# Designing a minibinder against a bacterial PPC domain

The target is a bacterial PPC domain-containing protein, and the binder is a 63-residue minibinder.

Target sequence: MMNYKRIDDKIYISVDKGEFINQKLLEVSEIESLTSGWISGLGAISDVEIAYYDIDEKIYVKKIYDEDYELLSLTGNVTLLDQKPFIHTHISFSDTRFNAYGGHLFDAKVIAACELLILASPYKLNRKLNCNIGLSLWDL

Starting binder: DDPLTYDELRRLHREYLGEDGTFTEAADHALQRAGFYAVNSDDPAERRSARAAYRALLERLRQ

The two are predicted to dock like this:
């Protein structure tokens, strides 16, 4: 079930309880044939998998947070990698004691509501691997 | 075959990798794409292939 509306370059998304944020973003990006866009959002999440990029080892070191959290901020973008939409997001979130955590988001499950906005652009923004960093960066 | 739910893929992900681990950006990208097709493709063969690819990636990352 699709729960989003597009008005010009703005895509408003309401992610249902039990759905996963990055999976939904990718689904919408595929349906809308997005080639670039900026993403922001907030909500309530659990089953959070984030990572930190180790620059020396050129790998993500992951961690799972499996309680209930406030999603304080989601910031990211959709671009093209190997000619298909690729979702790259970072989040900050807090627990019941108001401690904050954050990192690169692999995905997280929505427990009540999650509201996202994609600001889409017709620009075909491709990513290209930077071997020195080990990440696929914007190929401007 | 019925499509897998993303919740089922995430449970499998956790079973193989646990709460800690490492992965490359290439693996992150491959898991994102395979997970998408395993859940969302209209083609049952593509769903099966993507599911197998997802599992194979997890097996390599378990090391």
């Amino acid at each position: 079930m699709m729960n989003y509306k597009r008005i010009d370059d703005k895509i408003y998304i309401s992610v249902d309880k039990g759905e996963f944020i990055n999976q939904k973003l990718l689904e919408v990006s595929e349906i809308e044939s997005l080639t670039s866009g900026w993403i922001s959002g907030l909500g309530a999440i659990s089953d959070v998998e984030i990572a930190y990029y180790d620059i020396d080892e050129k790998i993500y070191v992951k961690k799972i947070y499996d309680e209930d959290y406030e999603l304080l901020s989601l910031t990211g973008n959709v671009t093209l990698l190997d000619q298909k939409p690729f979702i790259h997001t970072h989040i900050s979130f807090s627990d019941t004691r108001f401690n904050a955590y954050g990192g690169h988001l692999f995905d997280a499950k929505v427990i009540a509501a999650c509201e996202l906005l994609i600001l889409a652009s017709p620009y075909k923004l491709n990513r290209k691997l930077n071997c020195n960093i080990g990440l696929s960066l914007w190929d401007l | 075959d019925d499509p897998l739910t993303y919740d089922e893929l995430r449970r499998l992900h956790r079973e193989y990798l646990g709460e800690d681990g490492t992965f490359t950006e290439a693996a992150d990208h491959a898991l994102q794409r395979a997970g998408f097709y395993a859940v969302n493709s209209d083609d049952p063969a593509e769903r099966r292939s993507a599911r197998a690819a997802y599992r194979a990636l997890l097996e390599r990352l378990r090391q």

The site on the target includes a helix bearing Gln23, Leu26 and Glu30, a strand running from Lys58 to Ile64, and the aromatic residues Phe20, Phe86 and Phe106. The binder meets it with two helices and their connecting loop.

All structures and outcomes here are computed, and none is measured. Every mutation is in the binder, and each mutant is built from and compared with the current lead, initially the starting design.

## 1. Gly18Glu and Phe36Val

This mutant is far less likely to bind, by the model, and has no reliable pose. In the lead, the backbone of loop residue Gly18 hydrogen-bonds to target Lys62, while Phe36 in helix 2 lies against target Leu26, Glu27 and Glu30. Valine may be too short to cover that surface, though either mutation could be responsible.

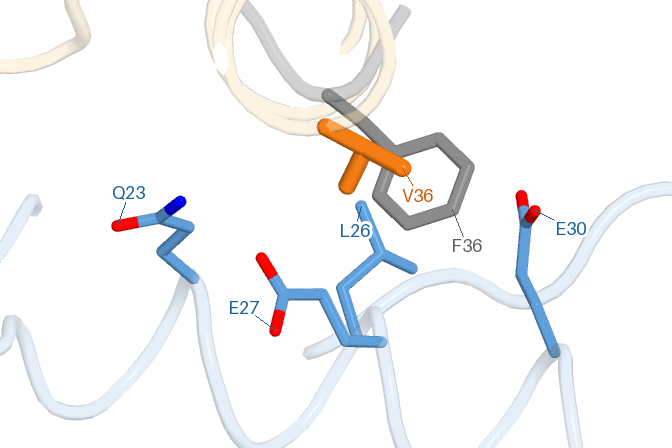
Phe36Val with target Gln23, Leu26, Glu27 and Glu30; the old side chain is gray, the new one orange and the target's residues blue. These views use one predicted model apiece and draw its polar contacts as dashes; the text follows the consensus of the predictions, so the two can differ.

## 2. Asp28Pro and Gln32Ile

Predicted affinity is much lower, and the model cannot place the binder with confidence. Both positions lie in helix 2, where Asp28 hydrogen-bonds to target His104 and Gln32 to the backbone of target Ile87. Neither replacement has a polar side chain, and proline may also distort the helix.

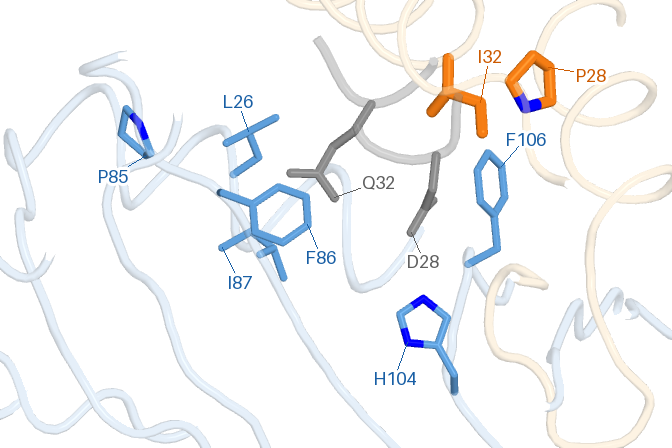
Gln32Ile and Asp28Pro with target Leu26, Phe86, Ile87, His104 and Phe106.

## 3. Glu19Tyr and Asn40Tyr

The pair is predicted to destabilize the complex greatly. In the loop, Tyr19 removes a like-charge pairing with target Asp66 and hydrogen-bonds to it and to target Ile64. However, binder Arg14 loses its salt bridge to Asp66, and position 40 trades a hydrogen bond with target Gln23 for contact with Glu27. Local gains can come with losses nearby.

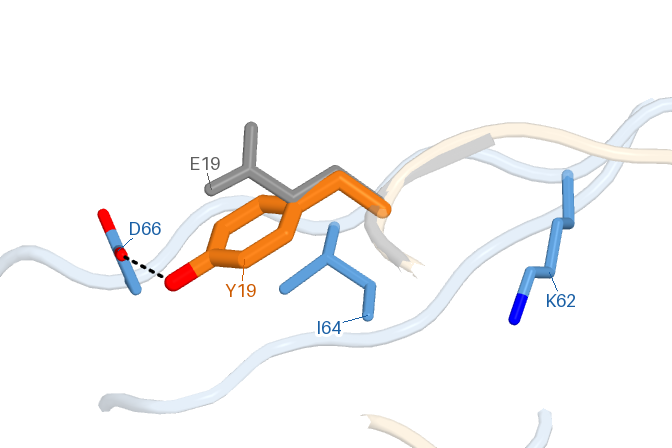
Glu19Tyr with target Lys62, Ile64 and Asp66.

## 4. Arg14Asp and Asp28Glu

This mutant scores far below the current lead, with no dependable pose. Arg14, in helix 1, rests on target Ile64 and forms a salt bridge with target Asp66. Reversing its charge plausibly turns attraction into repulsion, although the longer acid at position 28 may contribute.

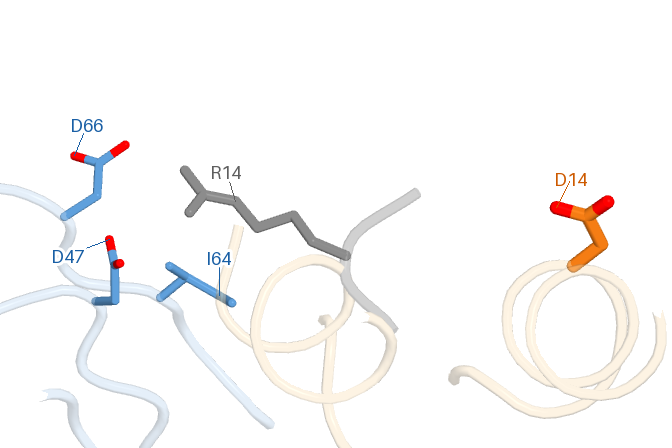
Arg14Asp with target Asp47, Ile64 and Asp66.

## 5. Tyr6Val and Phe23Asp

Binding becomes much less likely, by the model, and the pose is uncertain. Tyr6 in helix 1 covers target Phe20 and Gln23, and Phe23 in the loop lies against target Tyr60 and Lys62. Removing both rings probably sacrifices considerable packing.

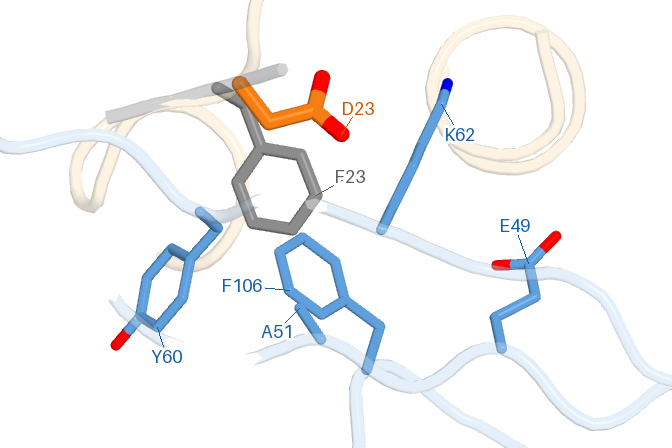
Phe23Asp with target Glu49, Tyr60, Lys62 and Phe106.

## 6. Leu17Pro and Leu31Tyr

Here predicted affinity falls steeply. Loop position 17 only grazes target Lys62, before and after. In helix 2, Leu31 sits against target Phe106, but the larger tyrosine hardly reaches it, and binder Arg10 loses that ring too. Poorer packing or a loop strained by proline could be the cause.

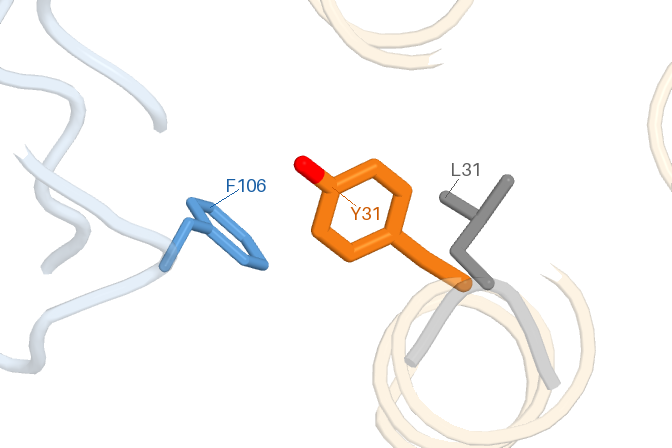
Leu31Tyr with target Phe106.

## 7. Arg14Phe and Gly21Trp

These mutations are predicted to be strongly destabilizing to the complex. Phe14 retains contact with target Ile64 but cannot form the salt bridge to Asp66. Trp21 keeps the loop's backbone hydrogen bond to target Lys62 and adds packing there, yet binder Gly18 loses its own bond to that lysine.

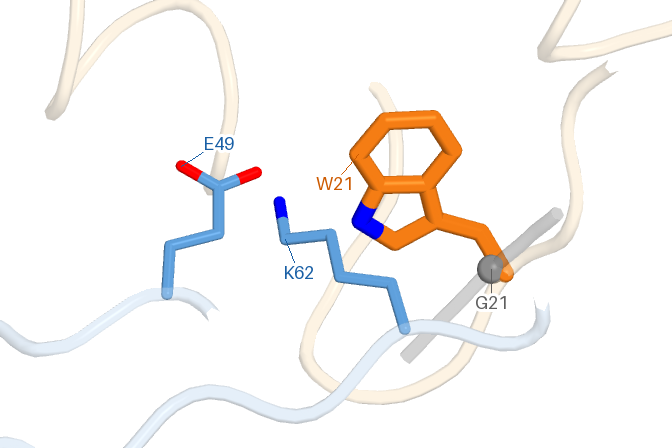
Gly21Trp with target Glu49 and Lys62.

## 8. Leu17Ile and Gly21Arg

The mutant scores far below the lead, and no trustworthy pose emerges. Leu17 contributes little direct contact, whereas Gly21 pairs backbone to backbone with target Lys62. Glycine allows conformations that other residues resist, which this loop may need.

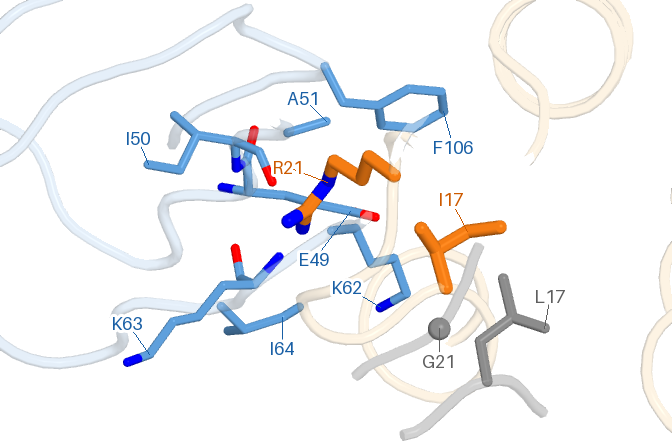
Gly21Arg and Leu17Ile with target Glu49, Lys62, Ile64 and Phe106.

## 9. His13Tyr and Gly21Glu

By the model, this mutant is far less likely to bind. In helix 1, Tyr13 exchanges histidine's hydrogen bond to target Glu49 for one to target Lys62. Glu21 loses the backbone pairing with Lys62, and binder Gln32 parts from target Ile87. Three different replacements of Gly21 have now accompanied large predicted losses, though never alone.

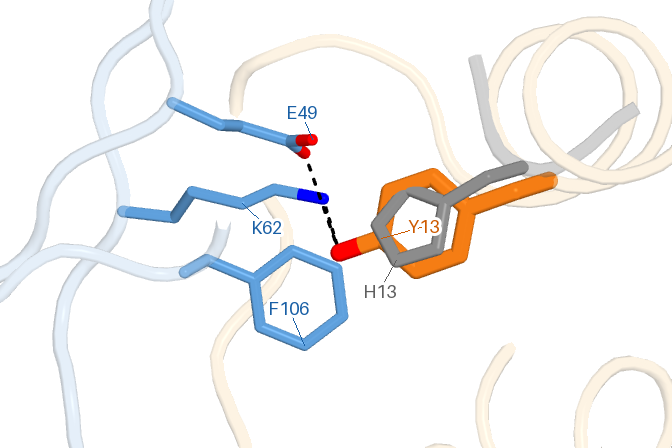
His13Tyr with target Glu49, Lys62 and Phe106.

## 10. Glu19Leu and Asp20Glu

Predicted affinity is again much lower, and the binder's placement is unclear. In the lead's loop, Glu19 rests on target Ile64 and Asp20 merely brushes target Lys62. These modest contacts do not explain so large a drop.

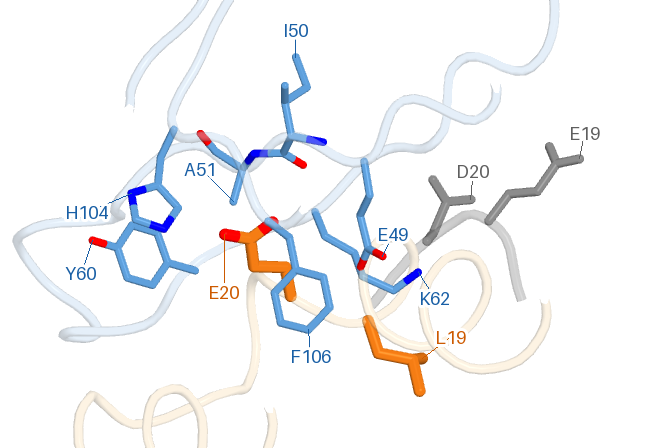
Glu19Leu and Asp20Glu with target Glu49, Tyr60, Lys62 and Phe106.

## 11. His13Glu and Asp28Gln

This pair is predicted to stabilize the complex. Glu13 gives up histidine's hydrogen bond to target Glu49 and now sits near that like charge, but gains a salt bridge with target Lys62. Gln28 stays against target Phe106 without the bond to His104. The new bridge may outweigh the losses, and a neutral amide may suit the ring better than an acid. Both mutations carry forward in the new lead.

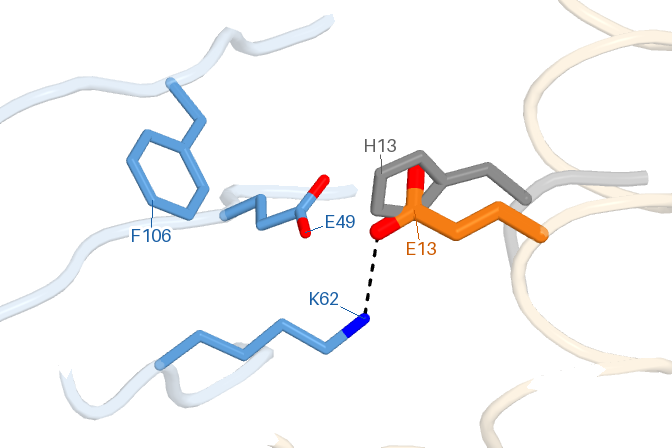
His13Glu with target Glu49, Lys62 and Phe106.

## 12. Phe23Gln and Gln28Asn

The mutant scores far below the new lead. Both residues still touch target Phe106, and position 23 keeps its backbone bond to target Tyr60. However, target Lys62 loses both its packing with position 23 and its salt bridge to binder Glu13. Binder Gln32 and Arg33 also leave target Leu26, suggesting a wider loosening.

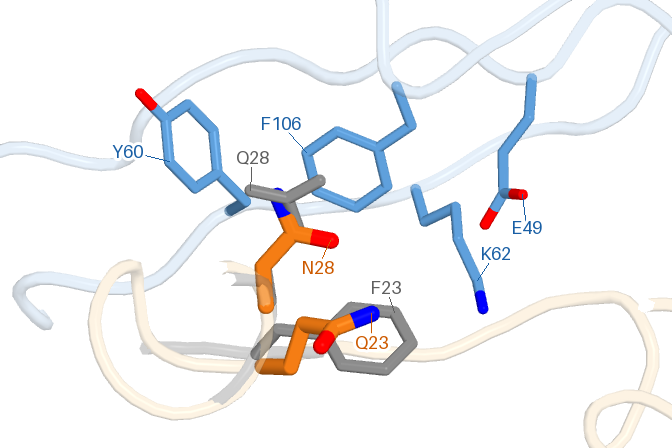
Phe23Gln and Gln28Asn with target Glu49, Tyr60, Lys62 and Phe106.

## 13. Phe23Met and Arg33Tyr

Predicted affinity is higher. Met23 keeps the backbone bond to target Tyr60 and offers Phe106 a flexible, nonpolar side chain. Like glutamine, it gives up packing with target Lys62, so that contact seems dispensable. In helix 2, Tyr33 replaces arginine's salt bridge to target Glu30 with a hydrogen bond, and still contacts target Leu26, Lys84 and Pro85. Removing the positive charge beside Lys84 may help. Both mutations join the lead.

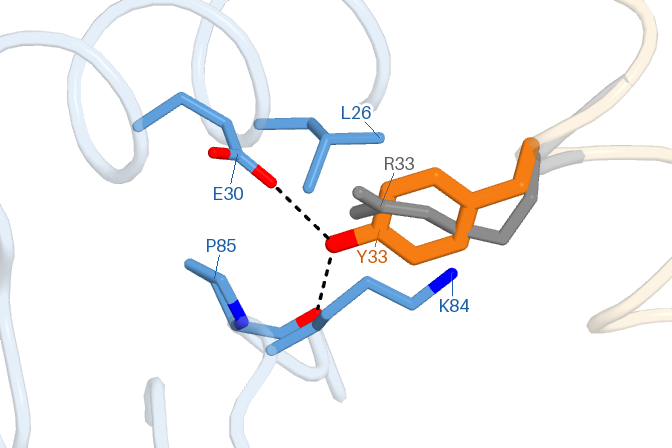
Arg33Tyr with target Leu26, Glu30, Lys84 and Pro85.

## 14. Gly18Pro and His29Tyr

The model finds this mutant more likely to bind. In helix 2, Tyr29 keeps histidine's packing with target Leu81 and Phe86 and adds hydrogen bonds to the backbones of Leu81 and Pro85. Pro18 preserves the backbone bond to target Lys62 and may stiffen the loop. Binder Arg14 also gains a salt bridge to target Glu49, while binder Arg10 loses one to target Asp47. The pair is carried forward.

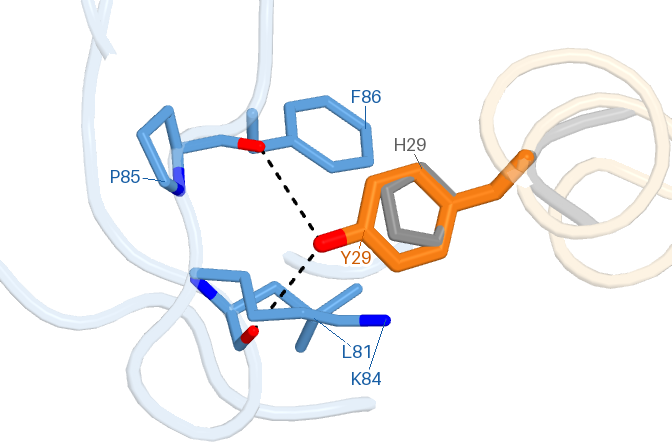
His29Tyr with target Leu81, Lys84, Pro85 and Phe86.

## 15. Asp7Glu and Glu19Leu

This mutant scores below the current lead. In helix 1, Glu7 keeps the salt bridge to target Lys109, and in the loop Leu19 still rests on target Ile64. The cost may be indirect, since binder Arg14 loses its bridge to target Glu49, although binder Arg10 regains one to target Asp47.

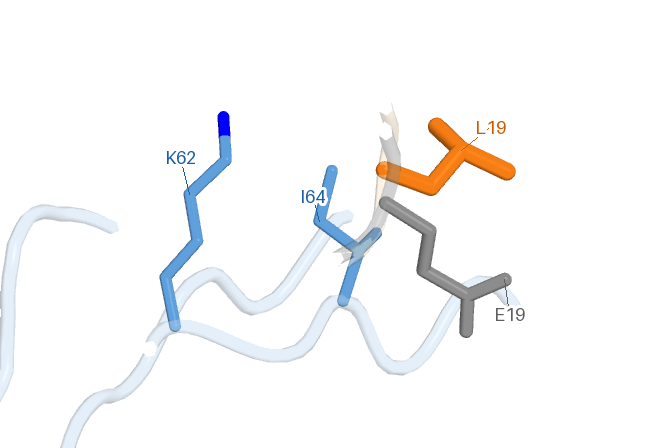
Glu19Leu with target Lys62 and Ile64.

## 16. Tyr6Thr and Tyr33Glu

Together these are predicted to destabilize the complex. Thr6 still touches target Phe20 but no longer reaches Gln23. Glu33 gains a salt bridge to target Lys84 while losing tyrosine's contacts with Leu26, Glu30 and Pro85. The charge pair apparently does not repay what the two rings supplied.

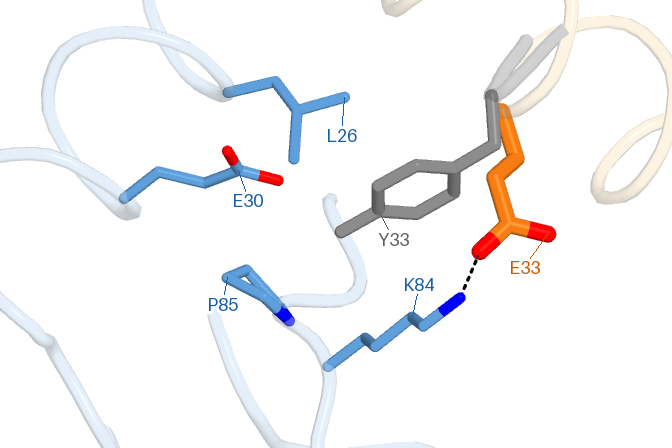
Tyr33Glu with target Leu26, Glu30, Lys84 and Pro85.

## 17. Tyr6Val and Asp7Glu

Predicted affinity is lower. Val6 contacts target Phe20 and Gln23 but lacks tyrosine's hydrogen bond to Gln23, and binder Gln32 also loses its bond to that residue. Glu7 keeps the bridge to target Lys109 and adds contact with Phe20. The lost bonds may matter, though both mutants carrying Glu7 score below the lead.

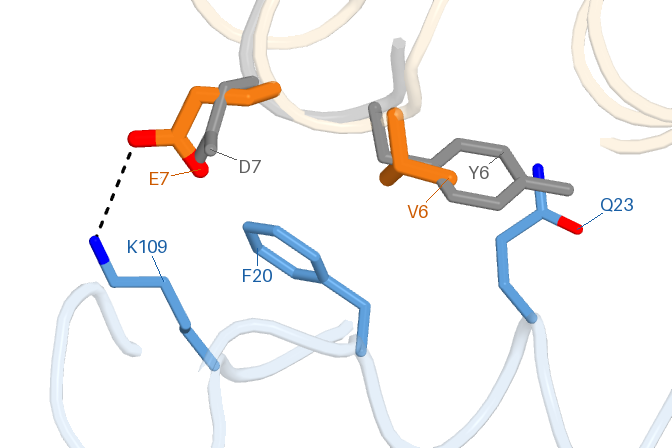
Tyr6Val and Asp7Glu with target Phe20, Gln23 and Lys109.

## 18. Tyr6Gln and Glu13Tyr

The mutant scores about level with the lead, which is retained. Gln6 packs against target Phe20 and Gln23 without the hydrogen bond. Tyr13 trades the salt bridge to target Lys62 for packing and a hydrogen bond with Glu49, removing a like-charge pairing. Gains and losses may cancel, and neither old residue appears indispensable.

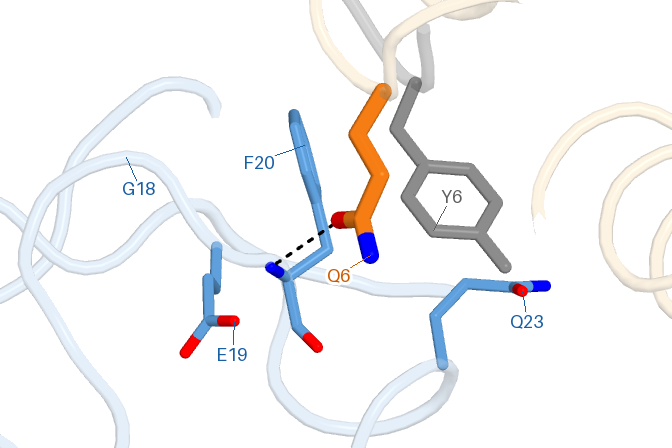
Tyr6Gln with target Phe20 and Gln23.

## 19. Tyr6Val and Met23Asp

Binding is much less likely, by the model. Val6 again loses the hydrogen bond to target Gln23. Asp23 keeps the backbone bond to target Tyr60 but sets a charge against Phe106, and the bonds from binder Arg14 to target Glu49 and binder Pro18 to target Lys62 disappear. Since Val6 accompanies a smaller drop in mutant 17, aspartate is the likelier cause of the extra loss.

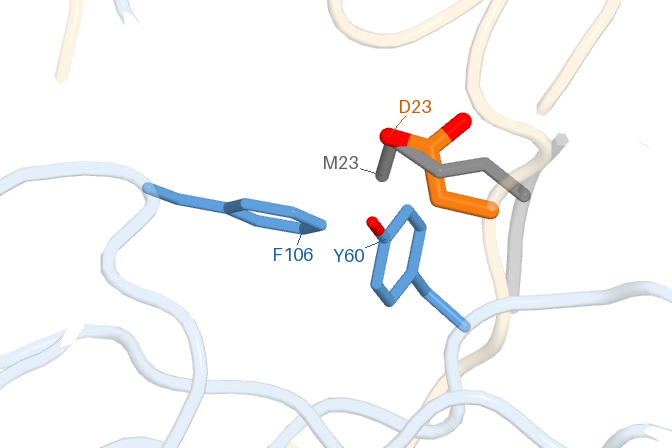
Met23Asp with target Tyr60 and Phe106.

## What this target wants from a binder

The best design is mutant 14, which carries His13Glu, Gly18Pro, Phe23Met, Asp28Gln, His29Tyr and Arg33Tyr. It has a confidently modelled interface and scores far above the starting design.

Final binder: DDPLTYDELRRLEREYLPEDGTMTEAAQYALQYAGFYAVNSDDPAERRSARAAYRALLERLRQ

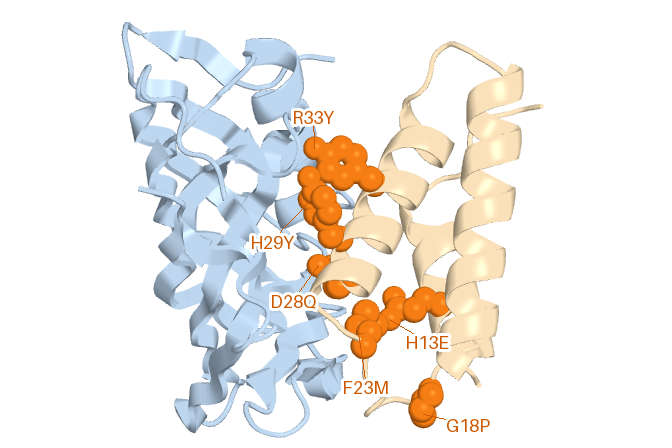
The final complex, with the target pale blue, the binder pale orange and the side chains that differ from the start as orange spheres.

Because mutations come in pairs, preferences at single positions remain inferences. In helix 1, the predictions favor arginines at 10 and 14, facing target Asp47 and Glu49, and aspartate at 7, facing target Lys109. Glu13 pairs with target Lys62 and Tyr6 covers target Phe20 and Gln23, although tyrosine at 13 combined with glutamine at 6 does about as well.

In the loop, they favor backbone bonds to target Tyr60 and Lys62, with proline at 18, glycine at 21 and a nonpolar residue such as methionine at 23. In helix 2, they favor glutamine at 28 against target Phe106, and tyrosines at 29 and 33 that both pack and hydrogen-bond around target Leu81, Pro85 and Glu30. Binder Gln32 and Phe36 complete the cover over target Leu26.

The predictions weigh against replacing binder Gly21, removing the positive charge at 14, placing a polar or acidic residue at 23, putting proline within helix 2, and exchanging the rings at 33 or 36 for smaller side chains.